# Tuning a nanobody against ant diphthamide biosynthesis protein 3

This site on diphthamide biosynthesis protein 3 from ants (Formicidae) poses a mixed chemical problem. Acidic side chains, which are costly to pull out of water, lie beside tyrosines and a stretch of prolines and cysteines. A binder has to cover the nonpolar parts without leaving buried charges unpaired. Every structure and binding effect described here is computed, not measured.

Target: MSRLDYYDEVEIEDFEYDEDEEVYYYPCPCGDQFQISLSDLAAGEEEVTCPSCSLVIKVIYDKEIFRIKQEELERKSDKKELATQQV

Starting nanobody: QVQLQESGGGLVQAGGSLRLSCTTSGFTDDNYVGSWFRQAPGEEREFVGAILARNGRADYADSVKGRFTISRDNAKNTFYLQMNSLKTEDTAVYYCAALYRFRYPSGKAEHEWYWGQGTQVTVSS

Here is the predicted structure of the unmutated complex.
């Protein structure tokens, strides 16, 4: 059930992505950051709560695109692991 | 060049009310979040509340909910902090700030903070 009184609705394209941690960041007006992982997005998560205050935003994104992204990263990891085992 | 200027600070009796204004200049649209912070001597800066300039939606820190209200008037490039039922604990320098979202032709967005200089609010018993 969607929350009706989100502080804001933000498109995922407006987040900054950290490739190493696989986490998307968006600034909170309190000075902290909202954060949501690629795996949470792939699982269909839409809500992010600021860790320092109680503001909640809704993340606008295409869930199917993110499910595909997660599957591609998993295939790349499996290929790398398999190649290492072929010594 | 973006500038923010607070006004309306001063001395007020406990239980009283005061309204702060933050006038913005240099923004080309309403794509920002107007925020209020405060800092008492020897304390860390504290978030008070924020308002989305585009739609007027606001939210507040728990310490001021029910007493403080944030509003905006985009025609005047101004957002406000209405402080009611003031307590001596509300004594601080109040800062307005704006978190502005820039969007490049590529579609990429970046965020930048702009700050006012602060205005003193003193609540006496």
């Amino acid at each position: 059930m969607s929350r009706l009184d989100y502080y804001d609705e933000v498109e995922i394209e407006d987040f900054e992505y950290d490739e190493d941690e696989e986490v998307y960041y968006y600034p909170c007006p309190c000075g902290d950051q909202f954060q949501i992982s690629l795996s949470d997005l792939a699982a269909g998560e839409e809500e992010v709560t600021c860790p320092s205050c109680s503001l909640v935003i809704k993340v606008i994104y295409d869930k199917e695109i993110f499910r595909i992204k997660q599957e591609e990263l998993e295939r790349k990891s499996d290929k790398k692991e398999l190649a290492t085992q072929q010594v | 060049q973006v500038q923010l200027q607070e006004s309306g600070g001063g001395l007020v009796q406990a239980g009283g009310s005061l309204r702060l204004s933050c006038t913005t200049s240099g923004f080309t649209d309403d794509n920002y979040v107007g925020s209020w912070f405060r800092q008492a001597p020897g304390e860390e800066r504290e978030f008070v509340g924020a308002i989305l300039a585009r739609n007027g939606r606001a939210d507040y820190a728990d310490s001021v909910k029910g007493r403080f209200t944030i509003s905006r008037d985009n025609a005047k490039n101004t957002f406000y902090l209405q402080m009611n039922s003031l307590k001596t604990e509300d004594t601080a320098v109040y800062y307005c700030a704006a978190l502005y979202r820039f969007r490049y032709p590529s579609g990429k967005a970046e965020h930048e903070w702009y700050w006012g200089q602060g205005t003193q609010v003193t609540v006496s018993s």

Numbering is sequential along each chain and follows no antibody scheme. Initially, binder V33, F37, F47, A50, L99 and W113 surround the target's P27 to C30 loop. CDR2 meets target Y6 to D8, while CDR3 arginines R101 and R103 pair with target D14. Each round mutates the incumbent, meaning the best design so far.

## Round 1: V33->T, A53->M, R101->V

This variant's affinity is estimated to be higher than the starting design's, so it becomes the incumbent. In CDR3, V101 trades a salt bridge with target D14 for packing against D14 and Y26. Binder R103 gains target E11 and E13, and binder H111 gains a hydrogen bond to the D14 backbone.

In CDR1, T33 still touches target P29, while M53 in CDR2 has no stable partner. Removing one of two arginines crowding the same acid may let CDR3 settle, but no mutation is isolated.

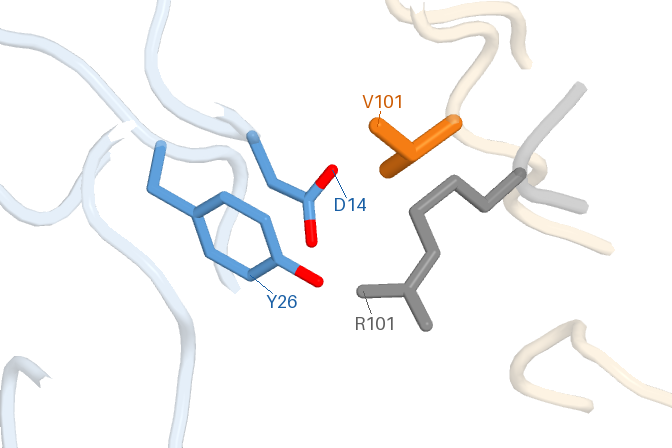
R101->V beside target D14 and Y26, with the old side chain gray, the new one orange and target residues blue. These views use one predicted model apiece and draw its polar contacts as dashes; the discussion ignores those that don't recur across predictions.

## Round 2: R57->G, R103->S

With these mutations, the nanobody is expected to bind worse, and both are dropped. In CDR2, glycine loses R57's hydrogen bonds to the backbone of target D5 and Y6 and only grazes Y7. S103 hydrogen-bonds to target D14, but lacks the charge for arginine's salt bridges to E11 and D14. Either loss could matter.

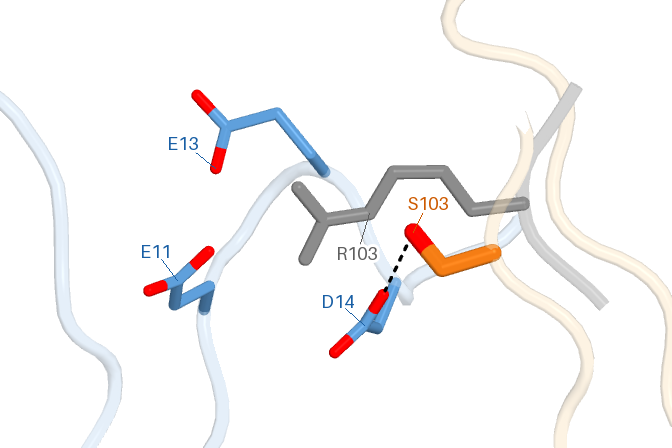
R103->S with target E11, E13 and D14.

## Round 3: F102->Y

Predicted binding moves neither up nor down, so the incumbent stays. Neither ring at this CDR3 position engages the target steadily, which presumably leaves the added hydroxyl with little to do.

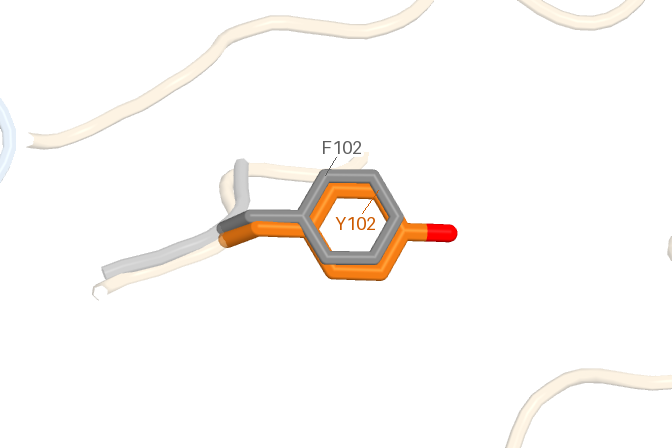
F102->Y, with no target residue close enough to draw.

## Round 4: W113->Q

Estimated affinity is far below the incumbent's, and W113 stays. This CDR3 tryptophan rests against target P29, whereas the glutamine variant cannot be placed reliably on the target. Aromatic faces stack well with proline rings, and a flexible polar amide is probably a poor substitute.

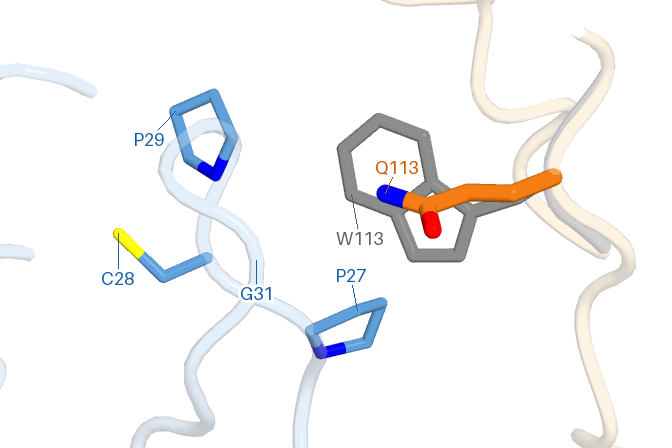
W113->Q laid onto the incumbent's pose, with target P27, C28, P29 and G31.

## Round 5: R57->S, H111->A, W113->G

Make these three mutations and the nanobody is predicted to bind far worse, so none is kept. In the incumbent, R57 holds the target's D5 to Y7 segment, H111 lies against target F15, E16, Y26 and P27, and W113 covers target P29. Shrinking all three leaves no trustworthy binding geometry. Given round 4, losing the tryptophan could be enough.

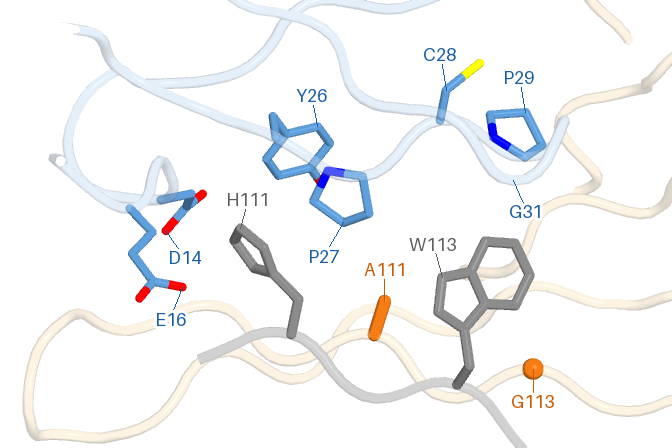
H111->A and W113->G with target D14, E16, Y26, P27, C28, P29 and G31.

## Round 6: S35->R, L52->T, L99->V

Modelled binding moves sharply downward, and the incumbent stands. Beforehand, S35 in CDR1 hydrogen-bonds to the target's P29 backbone, L52 in CDR2 touches target Y7 and D8, and L99 in CDR3 meets target P27. The variant has no dependable pose to inspect. Arginine may overfill the serine's space, while the shorter replacements for leucine may leave gaps.

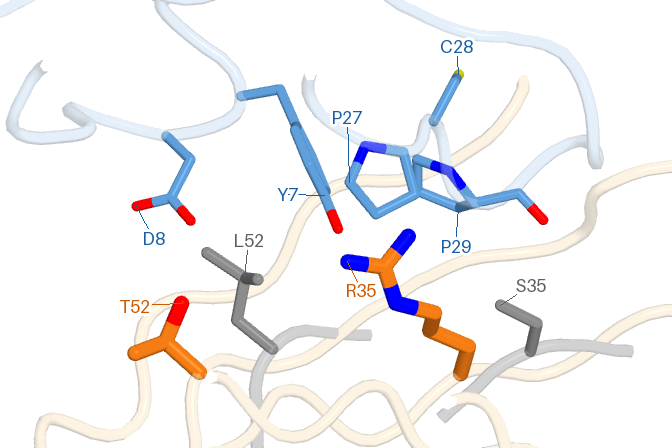
S35->R and L52->T with target Y7, D8, P27, C28 and P29.

## Round 7: D59->M, F102->Y

This pair's affinity is estimated to exceed the incumbent's, and both mutations carry forward. In CDR2, M59 touches target Y7 and L55, just as aspartate does, while Y102 remains without a steady contact. Since F102->Y alone makes little difference, methionine is the likely contributor. A nonpolar chain should suit these neighbours better than a carboxylate that must shed water.

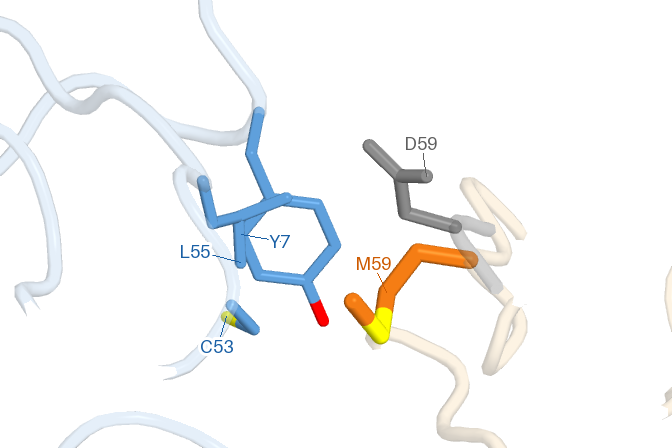
D59->M with target Y7, C53 and L55.

## Round 8: L52->I, R57->N, R103->Y

With this set, the nanobody is expected to bind far worse, so it is discarded. I52 preserves the contacts with target Y7 and D8, and N57 bonds to the backbone of target Y7 instead of Y6. Y103 touches target D14 but loses both salt bridges, and binder V101 loses its packing too. Disruption along the acidic patch is a plausible cause, though the mutations are confounded.

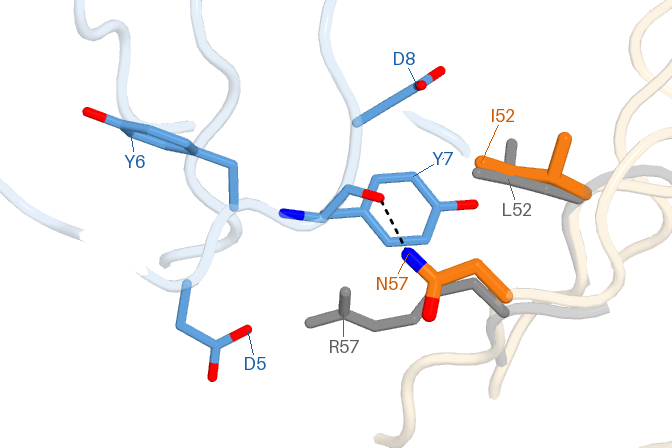
R57->N and L52->I with target D5, Y6, Y7 and D8.

## Round 9: T28->E, V101->R, A109->P

Per the model, binding falls steeply, and the incumbent remains. E28 in CDR1 has no stable contact, like the threonine before it, and P109 in CDR3 keeps alanine's contact with target D14. R101 regains its salt bridge to D14 and hydrogen-bonds to target Y26.

Although binder T33 and F47 add contacts, R103 and H111 lose those gained in round 1. That reversal suggests R101 competes with its neighbours, although proline could also distort the loop.

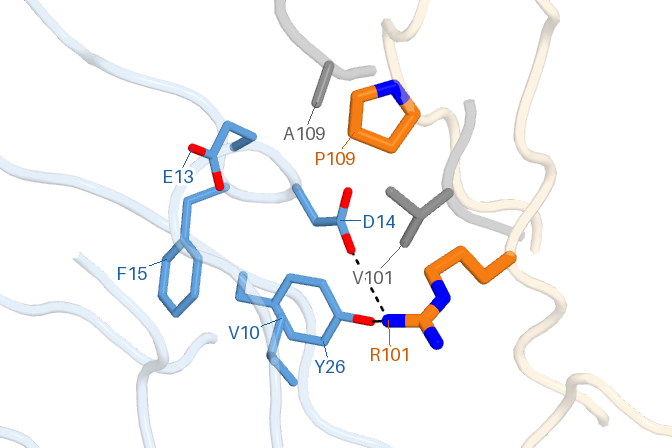
V101->R and A109->P with target V10, E13, D14, F15 and Y26.

## Round 10: R54->K

The variant's estimated affinity is close to the incumbent's, so R54 stays. Both side chains form a salt bridge from CDR2 to target D8, suggesting that either cation serves. Binder R103 loses touch with target E13 at no evident cost.

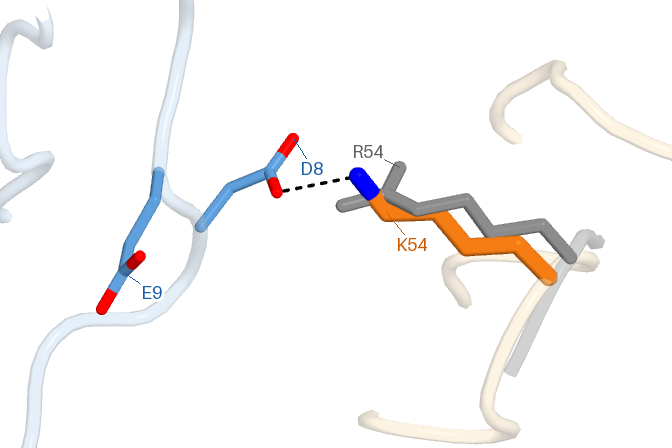
R54->K with target D8 and E9.

## Round 11: R57->L

With leucine here, the nanobody is predicted to bind worse, and the mutation is dropped. L57 still lies against target Y7, but its hydrocarbon side chain cannot replace arginine's hydrogen bond to the Y6 backbone. Packing alone appears to fall short.

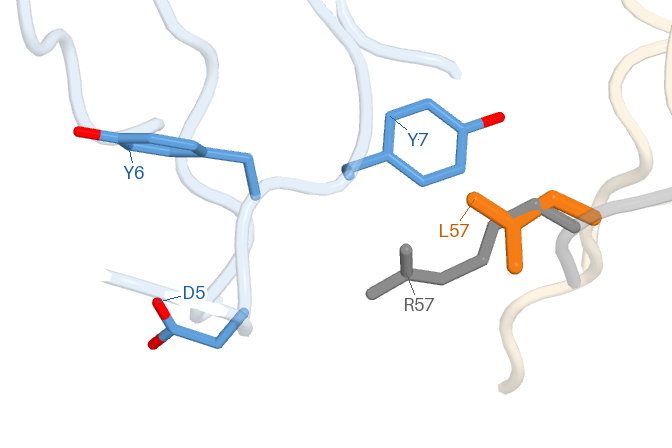
R57->L with target D5, Y6 and Y7.

## Round 12: R57->N, R103->E, A109->K

Computed binding moves downward, leaving the incumbent in place. N57 retains the bond to the target's Y6 backbone, and K109 adds a salt bridge to target D14. E103, however, loses arginine's hold on target E11, E13 and D14, probably through charge repulsion. Binder V101 and H111 also let go of D14, so the lysine seems to compensate partly at best.

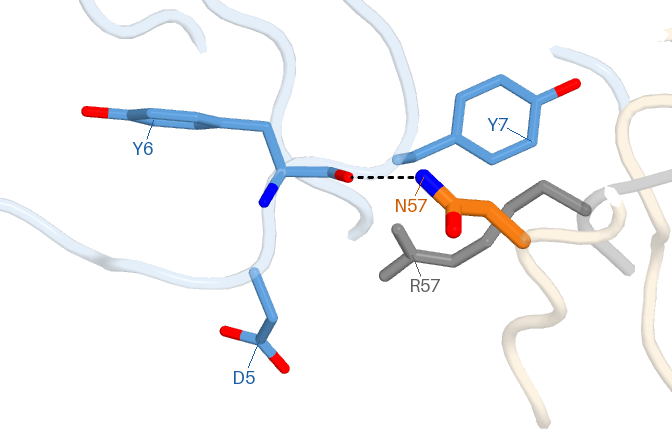
R57->N with target D5, Y6 and Y7.

## Round 13: A50->L, R103->W

Affinity is estimated to be far lower than the incumbent's, and neither mutation survives. No convincing complex emerges, so only the old contacts offer clues. A50 in CDR2 sits against target P29, where leucine may not fit, and tryptophan cannot reproduce R103's salt bridges.

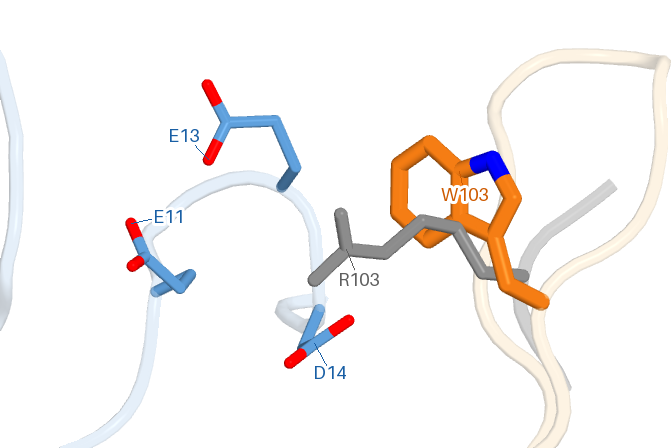
R103->W with target E11, E13 and D14.

## Round 14: H111->F

After this swap, the nanobody is expected to bind worse, so histidine stays. Phenylalanine keeps contact with target E16, Y26 and P27 but loses F15 and the hydrogen bond to the D14 backbone. Binder V101 also slips off D14. The position seems to favor a ring that can hydrogen-bond as well as pack.

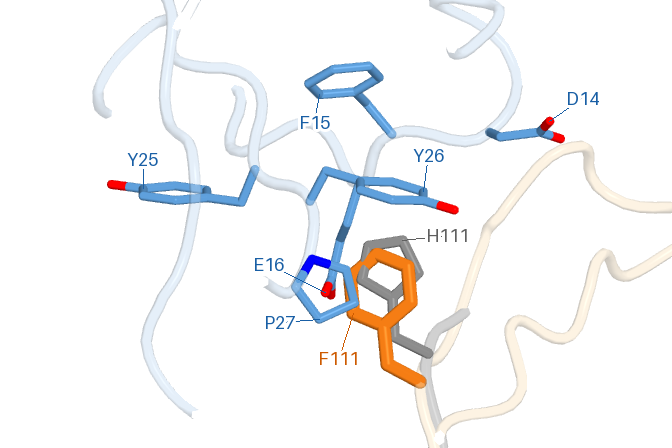
H111->F with target D14, F15, E16, Y25, Y26 and P27.

## Round 15: Y104->D

Per the model, binding moves upward, and this variant becomes the incumbent. Neither tyrosine nor aspartate at this CDR3 position has a steady target partner, so the contacts do not explain the gain. An effect on loop shape is possible but speculative.

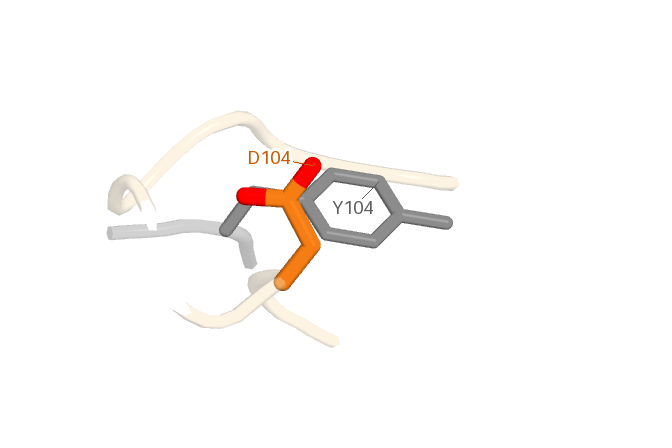
Y104->D, with no target residue close enough to draw.

## Round 16: R57->N

Estimated affinity is about level with the incumbent's, and R57 is retained. Asparagine gives up packing against target Y7 but hydrogen-bonds to the backbones of both Y6 and Y7. Together with the leucine result, this suggests that hydrogen bonding matters more here than charge. It also points toward the accompanying mutations as the trouble in rounds 8 and 12, though those variants lack Y104->D.

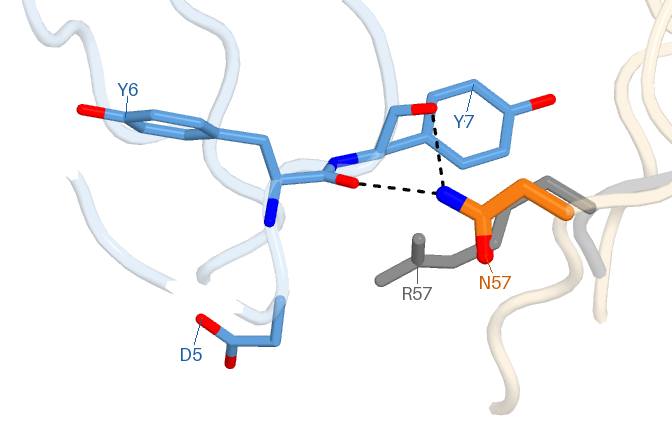
R57->N with target D5, Y6 and Y7.

## The resulting design

The best design is the round 15 variant, carrying V33->T, A53->M, D59->M, R101->V, F102->Y and Y104->D. It is predicted to bind far better than the starting nanobody, with moderate confidence in the modelled interface.

Final sequence: QVQLQESGGGLVQAGGSLRLSCTTSGFTDDNYTGSWFRQAPGEEREFVGAILMRNGRAMYADSVKGRFTISRDNAKNTFYLQMNSLKTEDTAVYYCAALYVYRDPSGKAEHEWYWGQGTQVTVSS

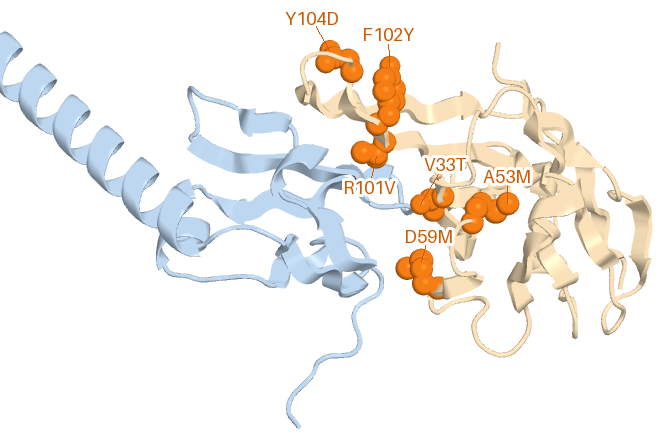
The whole final complex, with the target pale blue, the binder pale orange and side chains that differ from the start as orange spheres.

## What this target wants

Around the target's P27 to C30 loop, the predictions favor a largely nonpolar cradle, with the clearest evidence for aromatic W113 on the binder. Binder F37, F47 and L99 line it alongside the smaller T33, S35 and A50. Enlarging positions 35 or 50 looks risky, although both are changed only in combinations.

At the target's E11 to D14 patch, they favor binder R103 for charge, V101 for compact packing and H111 for packing plus a backbone hydrogen bond. Every variant replacing R103 fares worse, always with other mutations present. Extra positive charge at 101 or 109 is no automatic benefit.

In CDR2, the predictions favor a cation at 54 facing target D8, a side chain at 57 that hydrogen-bonds to the target backbone, and methionine at 59 against target Y7 and L55. They argue against stripping the ring from binder position 113, neutralizing or reversing the charge at 103, and putting purely nonpolar side chains at 57 or 111.